# Shaping a nanobody against an ACT domain protein

The surface covered by this nanobody belonged to an ACT domain-containing protein from Caldivirga. It spanned several β-strands, the charged end of a neighbouring helix and the adjoining loops.

Target sequence, possibly a single domain of the protein: MCRVVGEVGNVFGQVYRSMLASPSGLFVFLIALPNRSGTLARLTSRLAELNLNLITTYAYSVSEDLAMALLVYEAKDGLFEKAIEELRKGGAMVREAYEIKITRVLS

Starting nanobody sequence: DVQLVESGGGLVQPGGSLRLSCAASESSISDLQVAWYRQGPGEQRELVAVIFLLDITYYADSVKGRFTISRDNAKNMVYLLMSNLRPEDTAVYYCNRDTNSPWGQGTQVTVSS

Modelled complex:
């Protein structure tokens, strides 16, 4: 049996593994933020105050001024829009945001 | 949701300058990060400049050194000062807090001799 798993770029692999780990679904945020110490930590702290569980994160610098981050959280009903607003209040631009439902099918 | 309105576009010759304005209503601009985007004919909307909280800025490589984004909290405005304009800067310009927010009508900038 051949299994092809793309690990190039890392983003697909992180989301896929997160889907396997969170049967209740996922919040996935692609954000732009200042490329400065402590910015990402402040953002994740704000979402922790909503009792959202961080599954994984991947961040990279675009330039010396701009960074991008992928944040993956366990979904919690009713908190999707609130999480977006907290990221904005923490200084992020939310470029993409997804609320993903996971329905397992027989394999 | 926050409403941002663009203005200040127009027709300008190559090498000229324009200042675009992004006006907030119902919210204080000091609590927002604001970005300027542009969309040329037949193109996708692209990020041009960002002003984050604490006035940290970012510029796309194509405009760095020619465009300046700034904030005036007293007037509740964000500005994009465009200098040394080129024909390829011709586009509809939009300001928005992020791509997950509703877009305004934009303001047309045309650089033509």
């Amino acid at each position: 049996m051949c299994r092809v798993v793309g690990e190039v770029g890392n983003v697909f692999g992180q989301v896929y593994r997160s889907m396997l780990a969170s049967p209740s679904g996922l919040f996935v945020f692609l954000i732009a933020l200042p490329n400065r110490s402590g910015t990402l930590a402040r953002l994740t702290s704000r979402l922790a105050e909503l009792n959202l569980n961080l599954i994984t994160t991947y961040a990279y610098s675009v330039s010396e001024d701009l960074a991008m981050a992928l944040l993956v959280y366990e979904a919690k009903d009713g908190l999707f829009e609130k999480a977006i607003e907290e990221l904005r209040k923490g200084g992020a631009m939310v470029r993409e945001a997804y609320e993903i439902k996971i329905t397992r099918v027989l394999s | 949701d926050v409403q941002l309105v663009e203005s200040g576009g127009g027709l300008v010759q190559p090498g000229g300058s324009l200042r675009l304005s992004c006006a907030a209503s119902e919210s204080s601009i000091s609590d927002l990060q604001v970005a300027w985007y542009r969309q040329g004919p037949g193109e996708q909307r692209e990020l041009v400049a960002v002003i984050f909280l604490l006035d940290i800025t970012y510029y796309a490589d194509s405009v760095k050194g020619r465009f300046t984004i700034s904030r005036d909290n007293a007037k509740n405005m964000v500005y994009l000062l465009m200098s040394n304009l080129r024909p390829e800067d011709t586009a509809v310009y939009y300001c928005n807090r992020d791509t997950n927010s509703p877009w305004g009508q934009g303001t047309q900038v045309t650089v033509s001799s």

Residues are numbered sequentially along each chain, not by an antibody scheme. All structures and binding effects were computed rather than measured, and may be mistaken. Each design made one substitution in the baseline, the best design up to that point, and was compared with it.

## CDR3 and the flank of CDR2

The substitution N100->L, in CDR3, gave a large predicted gain. The asparagine had only grazed target I84, R88 and the strand from V94 to A97, whereas leucine settled against target I84, V94, E96 and A97. This patch between helix and strand is largely nonpolar, so it probably suited a branched hydrocarbon better than an amide, which is costly to remove from water. The design became the baseline.

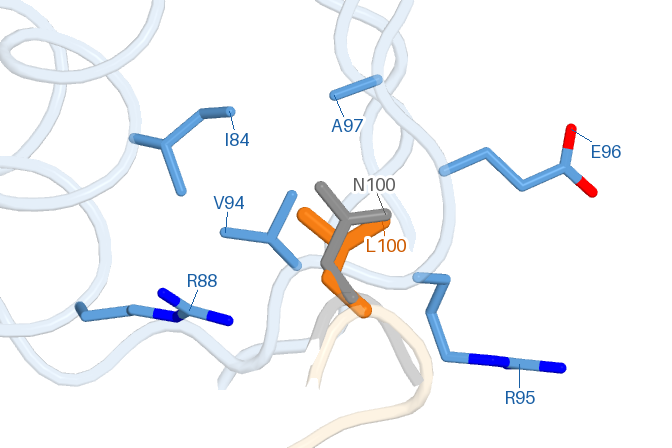
N100->L beside target I84, R88 and V94 to A97, with the old side chain gray, the new one orange and target residues blue. Here and below, any dashes link polar atoms that lie close in one sampled model; the text follows the consensus of the predictions, so the two can differ.

With T57->N, in CDR2, computed binding was essentially unchanged. Threonine and asparagine each made only glancing contact with target D65, so exchanging these small polar residues altered little. The baseline kept T57.

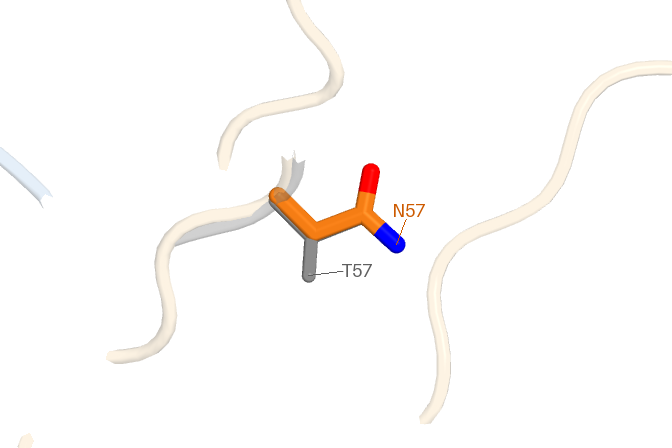
T57->N, with no target residue near enough to draw.

The CDR3 design R97->K scored below the baseline. Arginine had rested against target R88 despite their like charges, as flat guanidinium groups can. Lysine stayed near that positive charge but lost the packing, and so may have paid for the repulsion without compensation. Binder F52 also lost contact with target M93, and binder D98 lost its hydrogen bond to the backbone of target V94. R97 was retained.

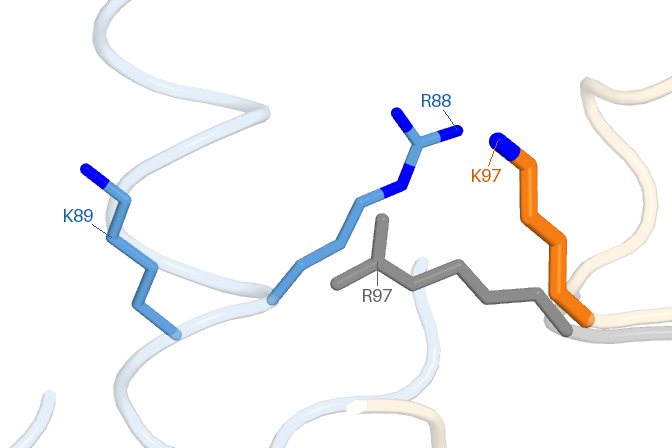
R97->K with target R88 and K89.

Computed binding went down with L53->G in CDR2. Leucine had lain against target G91, in the loop after the helix, but glycine made no lasting contact. The hydrogen bond from binder Q33 to the backbone of target R88 disappeared as well. A target glycine leaves its backbone exposed, and the leucine probably served to cover it. The substitution was dropped.

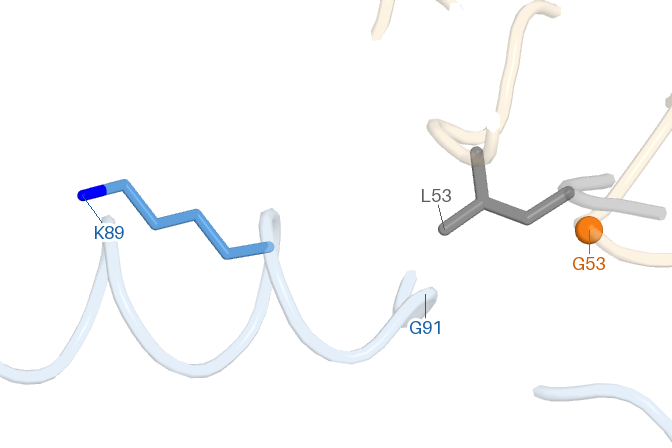
L53->G with target K89 and G91.

D98->N, in CDR3, brought a large predicted loss. Aspartate had formed a salt bridge with target R88, packed against target M93 and V94, and hydrogen-bonded to the V94 backbone. With asparagine, the nanobody could not be placed reliably on the target, so no new contacts could be read. Because these side chains are nearly identical in shape, the result suggested that the negative charge mattered. D98 stayed.

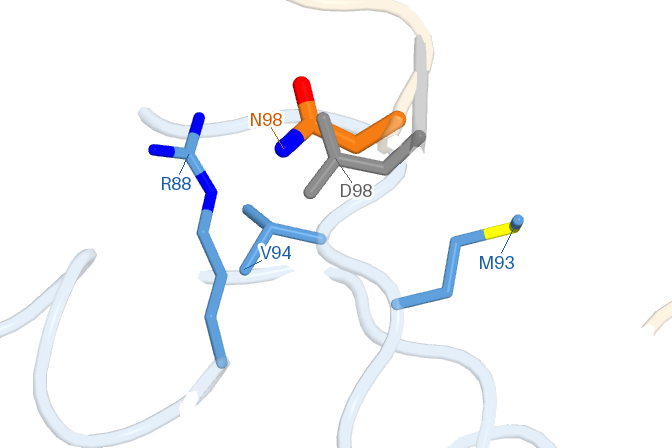
D98->N with target R88, M93 and V94.

The CDR2 design Y58->L scored far below the baseline. The tyrosine had leaned on target D65 and L66, while the leucine variant yielded no trustworthy arrangement of the complex. Hydrophobicity alone was apparently insufficient, perhaps because leucine lacks the reach and flat face of the ring. The baseline kept Y58.

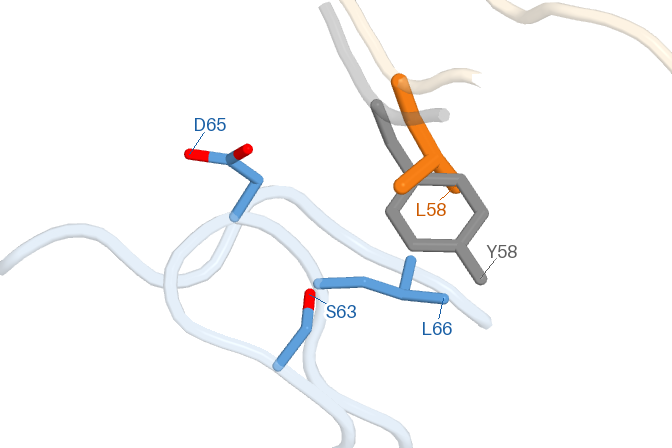
Y58->L with target S63, D65 and L66.

## The target strand and loop around M93

Computed binding went up with T99->E in CDR3. Threonine had hydrogen-bonded to the backbone of target R95. Glutamate instead lay along that residue and formed a salt bridge with it. The longer, charged side chain seemed to repay both the missing hydrogen bond and a lost contact between binder Q33 and target M93. E99 joined L100 in the baseline.

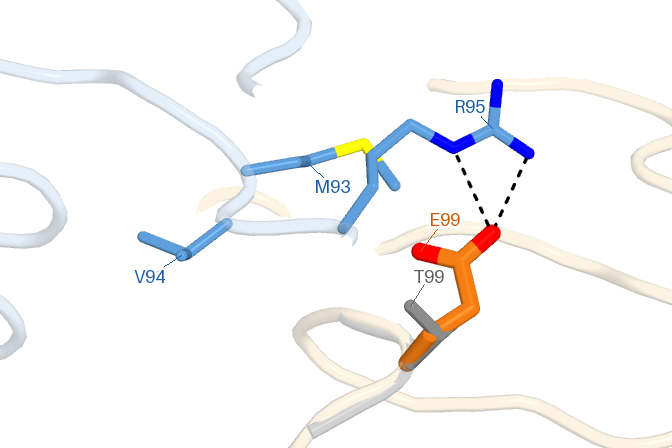
T99->E with target M93, V94 and R95.

Q33->V, in CDR1, produced a predicted gain. Glutamine had hydrogen-bonded to the backbone of target R88 and A92 while touching target G91 and A92. Valine gave up those bonds and fitted against target G91 and M93, although binder F52 lost its own contact with M93. Interface hydrogen bonds largely replace bonds to water, which may explain why a compact nonpolar group beside the methionine was worth more. V33 was carried forward.

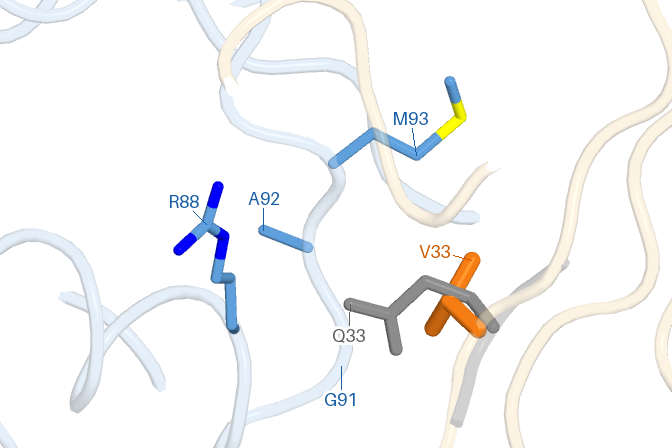
Q33->V with target R88, G91, A92 and M93.

## The CDR2 side of the interface

The design T57->K scored level with the baseline. Lysine might have paired with target D65, but it merely brushed that residue, as threonine had. Together with the asparagine result, this suggested that position 57 contributed little to the interface. T57 remained.

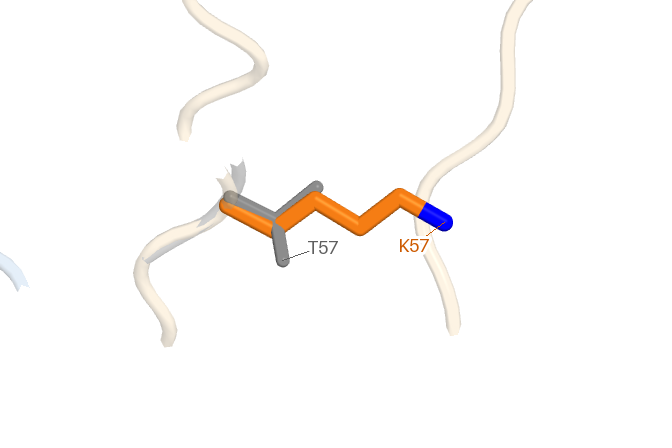
T57->K, with no target residue within drawing distance.

L54->E left computed binding about where it was. Neither leucine nor glutamate held a stable contact with the target, which probably explained why so marked a change in chemistry was tolerated right beside binder L53. The substitution was not adopted.

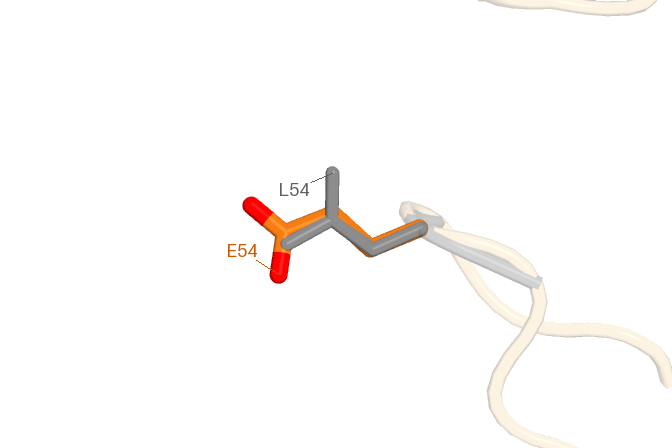
L54->E, with no target residue close enough to appear.

The modelled interaction got weaker with F52->Y. Phenylalanine had nestled among target A32, L33, P34 and L66. Tyrosine kept only L33 and P34, and binder L100 lost contact with target E96. The added hydroxyl presumably fitted this nonpolar patch poorly, since it needs both room and a hydrogen-bonding partner. F52 was kept.

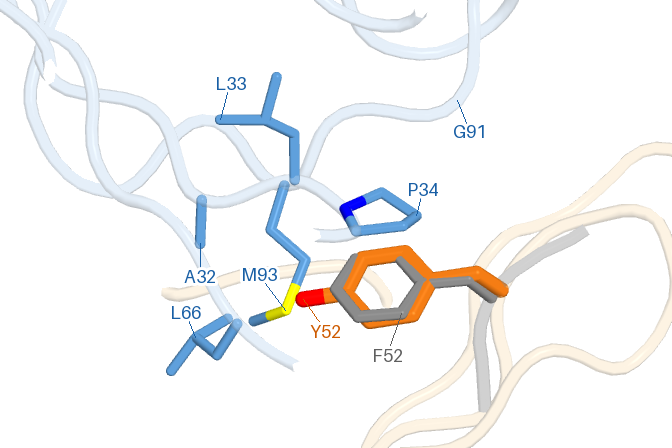
F52->Y with target A32, L33, P34, L66, G91 and M93.

## The target helix and the margin of CDR1

S101->A, in CDR3, made no appreciable difference to computed binding. Serine had hydrogen-bonded to target R88, which alanine only skimmed. That bond therefore seemed dispensable, possibly because R88 already had a charged partner in binder D98. The baseline retained S101.

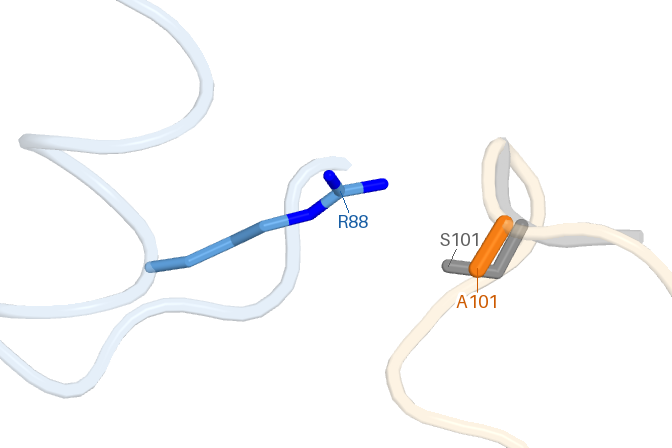
S101->A with target R88.

With R97->Y, in CDR3, the modelled interaction got much weaker. In this baseline, the arginine formed a salt bridge with target E85 as well as lying against target R88. Tyrosine preserved the packing and removed the like-charge pairing, but gave up the salt bridge.

The effects also spread. Binder V33, A35 and D98 all lost contact with target M93, while binder E99 gained a backbone-to-backbone hydrogen bond with target V94 and binder L100 gained contact with target A97. The loss may thus have reflected both the missing salt bridge and a shifted fit. Since lysine had also scored below arginine, positive charge alone did not appear sufficient here. R97 stayed.

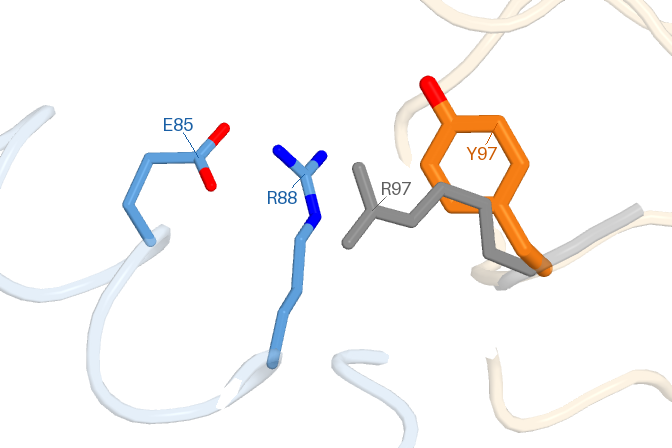
R97->Y with target E85 and R88.

The CDR1 design L32->I scored about the same as the baseline. Although it adjoined binder V33, this position engaged the target consistently with neither isomer, so moving the side-chain branch had little to act on. Binder L32 was left in place.

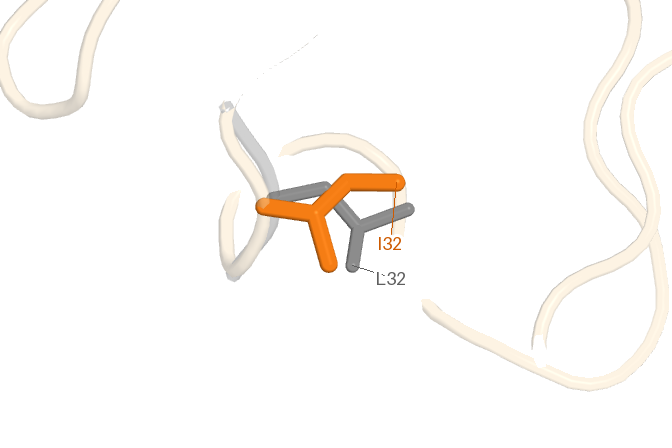
L32->I, with no target residue near enough to show.

S28->P, also in CDR1, gave neither a predicted gain nor a loss. Serine and proline both lacked a persistent target contact. Proline restricts the backbone and can stiffen a loop, but no benefit of that kind was evident. S28 was retained.

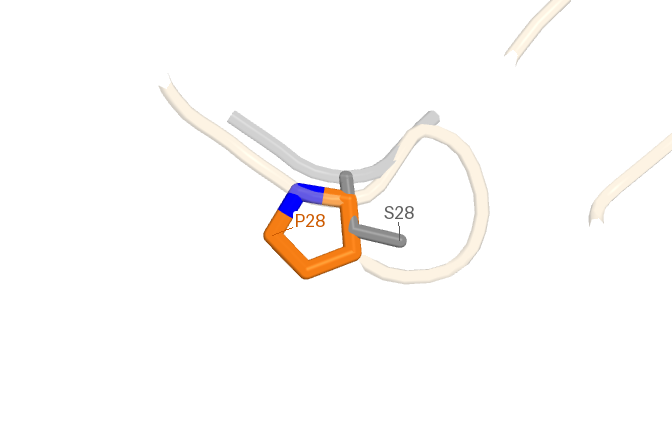
S28->P, with no target residue in drawing range.

S101->E, in CDR3, resulted in a predicted loss. Serine's hydrogen bond to target R88 vanished, and glutamate found no regular partner on the target despite its complementary charge. Binder V33 and A35 lost contact with target M93, and binder D98 lost its hydrogen bond to the backbone of target V94. In exchange, binder framework residue L47 reached M93, and binder E99 made a backbone-to-backbone hydrogen bond with V94.

Alanine had removed the serine's hydrogen bond without evident cost. The likelier cause was therefore that a larger, charged side chain disturbed the surrounding fit. The substitution was discarded.

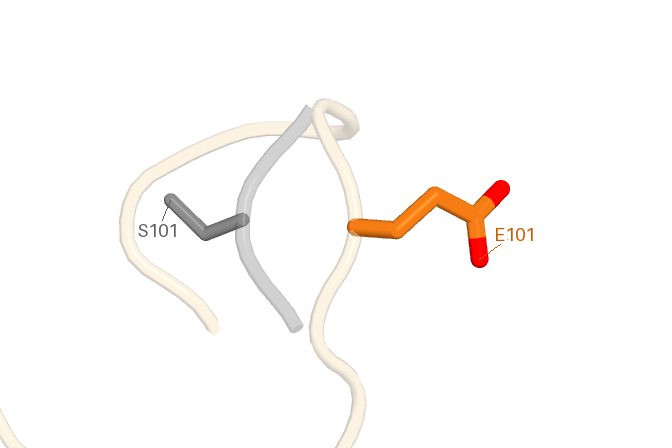
S101->E, with the previous binder superimposed on the new pose and no target residue close enough to draw.

## The interface as a whole

The best design combined Q33->V + T99->E + N100->L. It scored far above the starting nanobody, and its interface was predicted with confidence.

Final nanobody sequence: DVQLVESGGGLVQPGGSLRLSCAASESSISDLVVAWYRQGPGEQRELVAVIFLLDITYYADSVKGRFTISRDNAKNMVYLLMSNLRPEDTAVYYCNRDELSPWGQGTQVTVSS

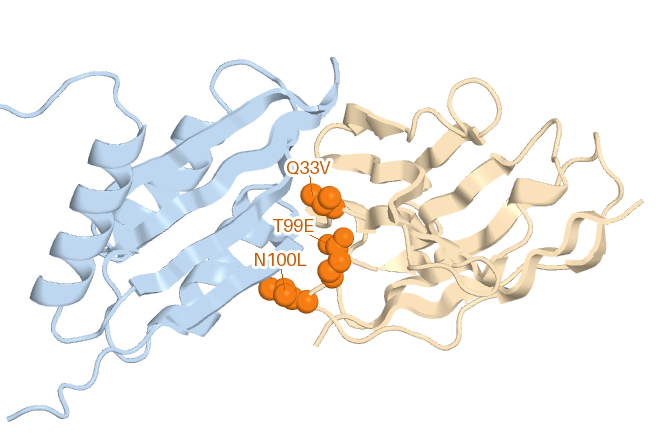
The final complex, with the target pale blue, the binder pale orange and the side chains of Q33->V + T99->E + N100->L as orange spheres.

The predictions favored a binder that covered this target's nonpolar patches and matched the charges beside them. In CDR3, that meant arginine at 97 facing target E85 and R88, aspartate at 98 paired with target R88, glutamate at 99 reaching target R95, and leucine at 100 against target I84 and V94.

Around target G91 and M93, the favored side chains were nonpolar: a compact valine at binder position 33 and leucine at 53, accompanied by the untested A35 and V50. Aromatic rings were preferred elsewhere in CDR2, with phenylalanine at 52 on target A32, L33, P34 and L66, and tyrosine at 58 on target L66.

On the binder, the predictions argued against neutralizing D98, replacing R97 with lysine or tyrosine, trading Y58 for leucine, stripping the side chain from L53, adding a hydroxyl to F52, or placing glutamate at 101, where small serine or alanine sufficed. Binder positions 28, 32, 54 and 57 made little or no target contact, and the substitutions tried there left computed binding essentially unchanged.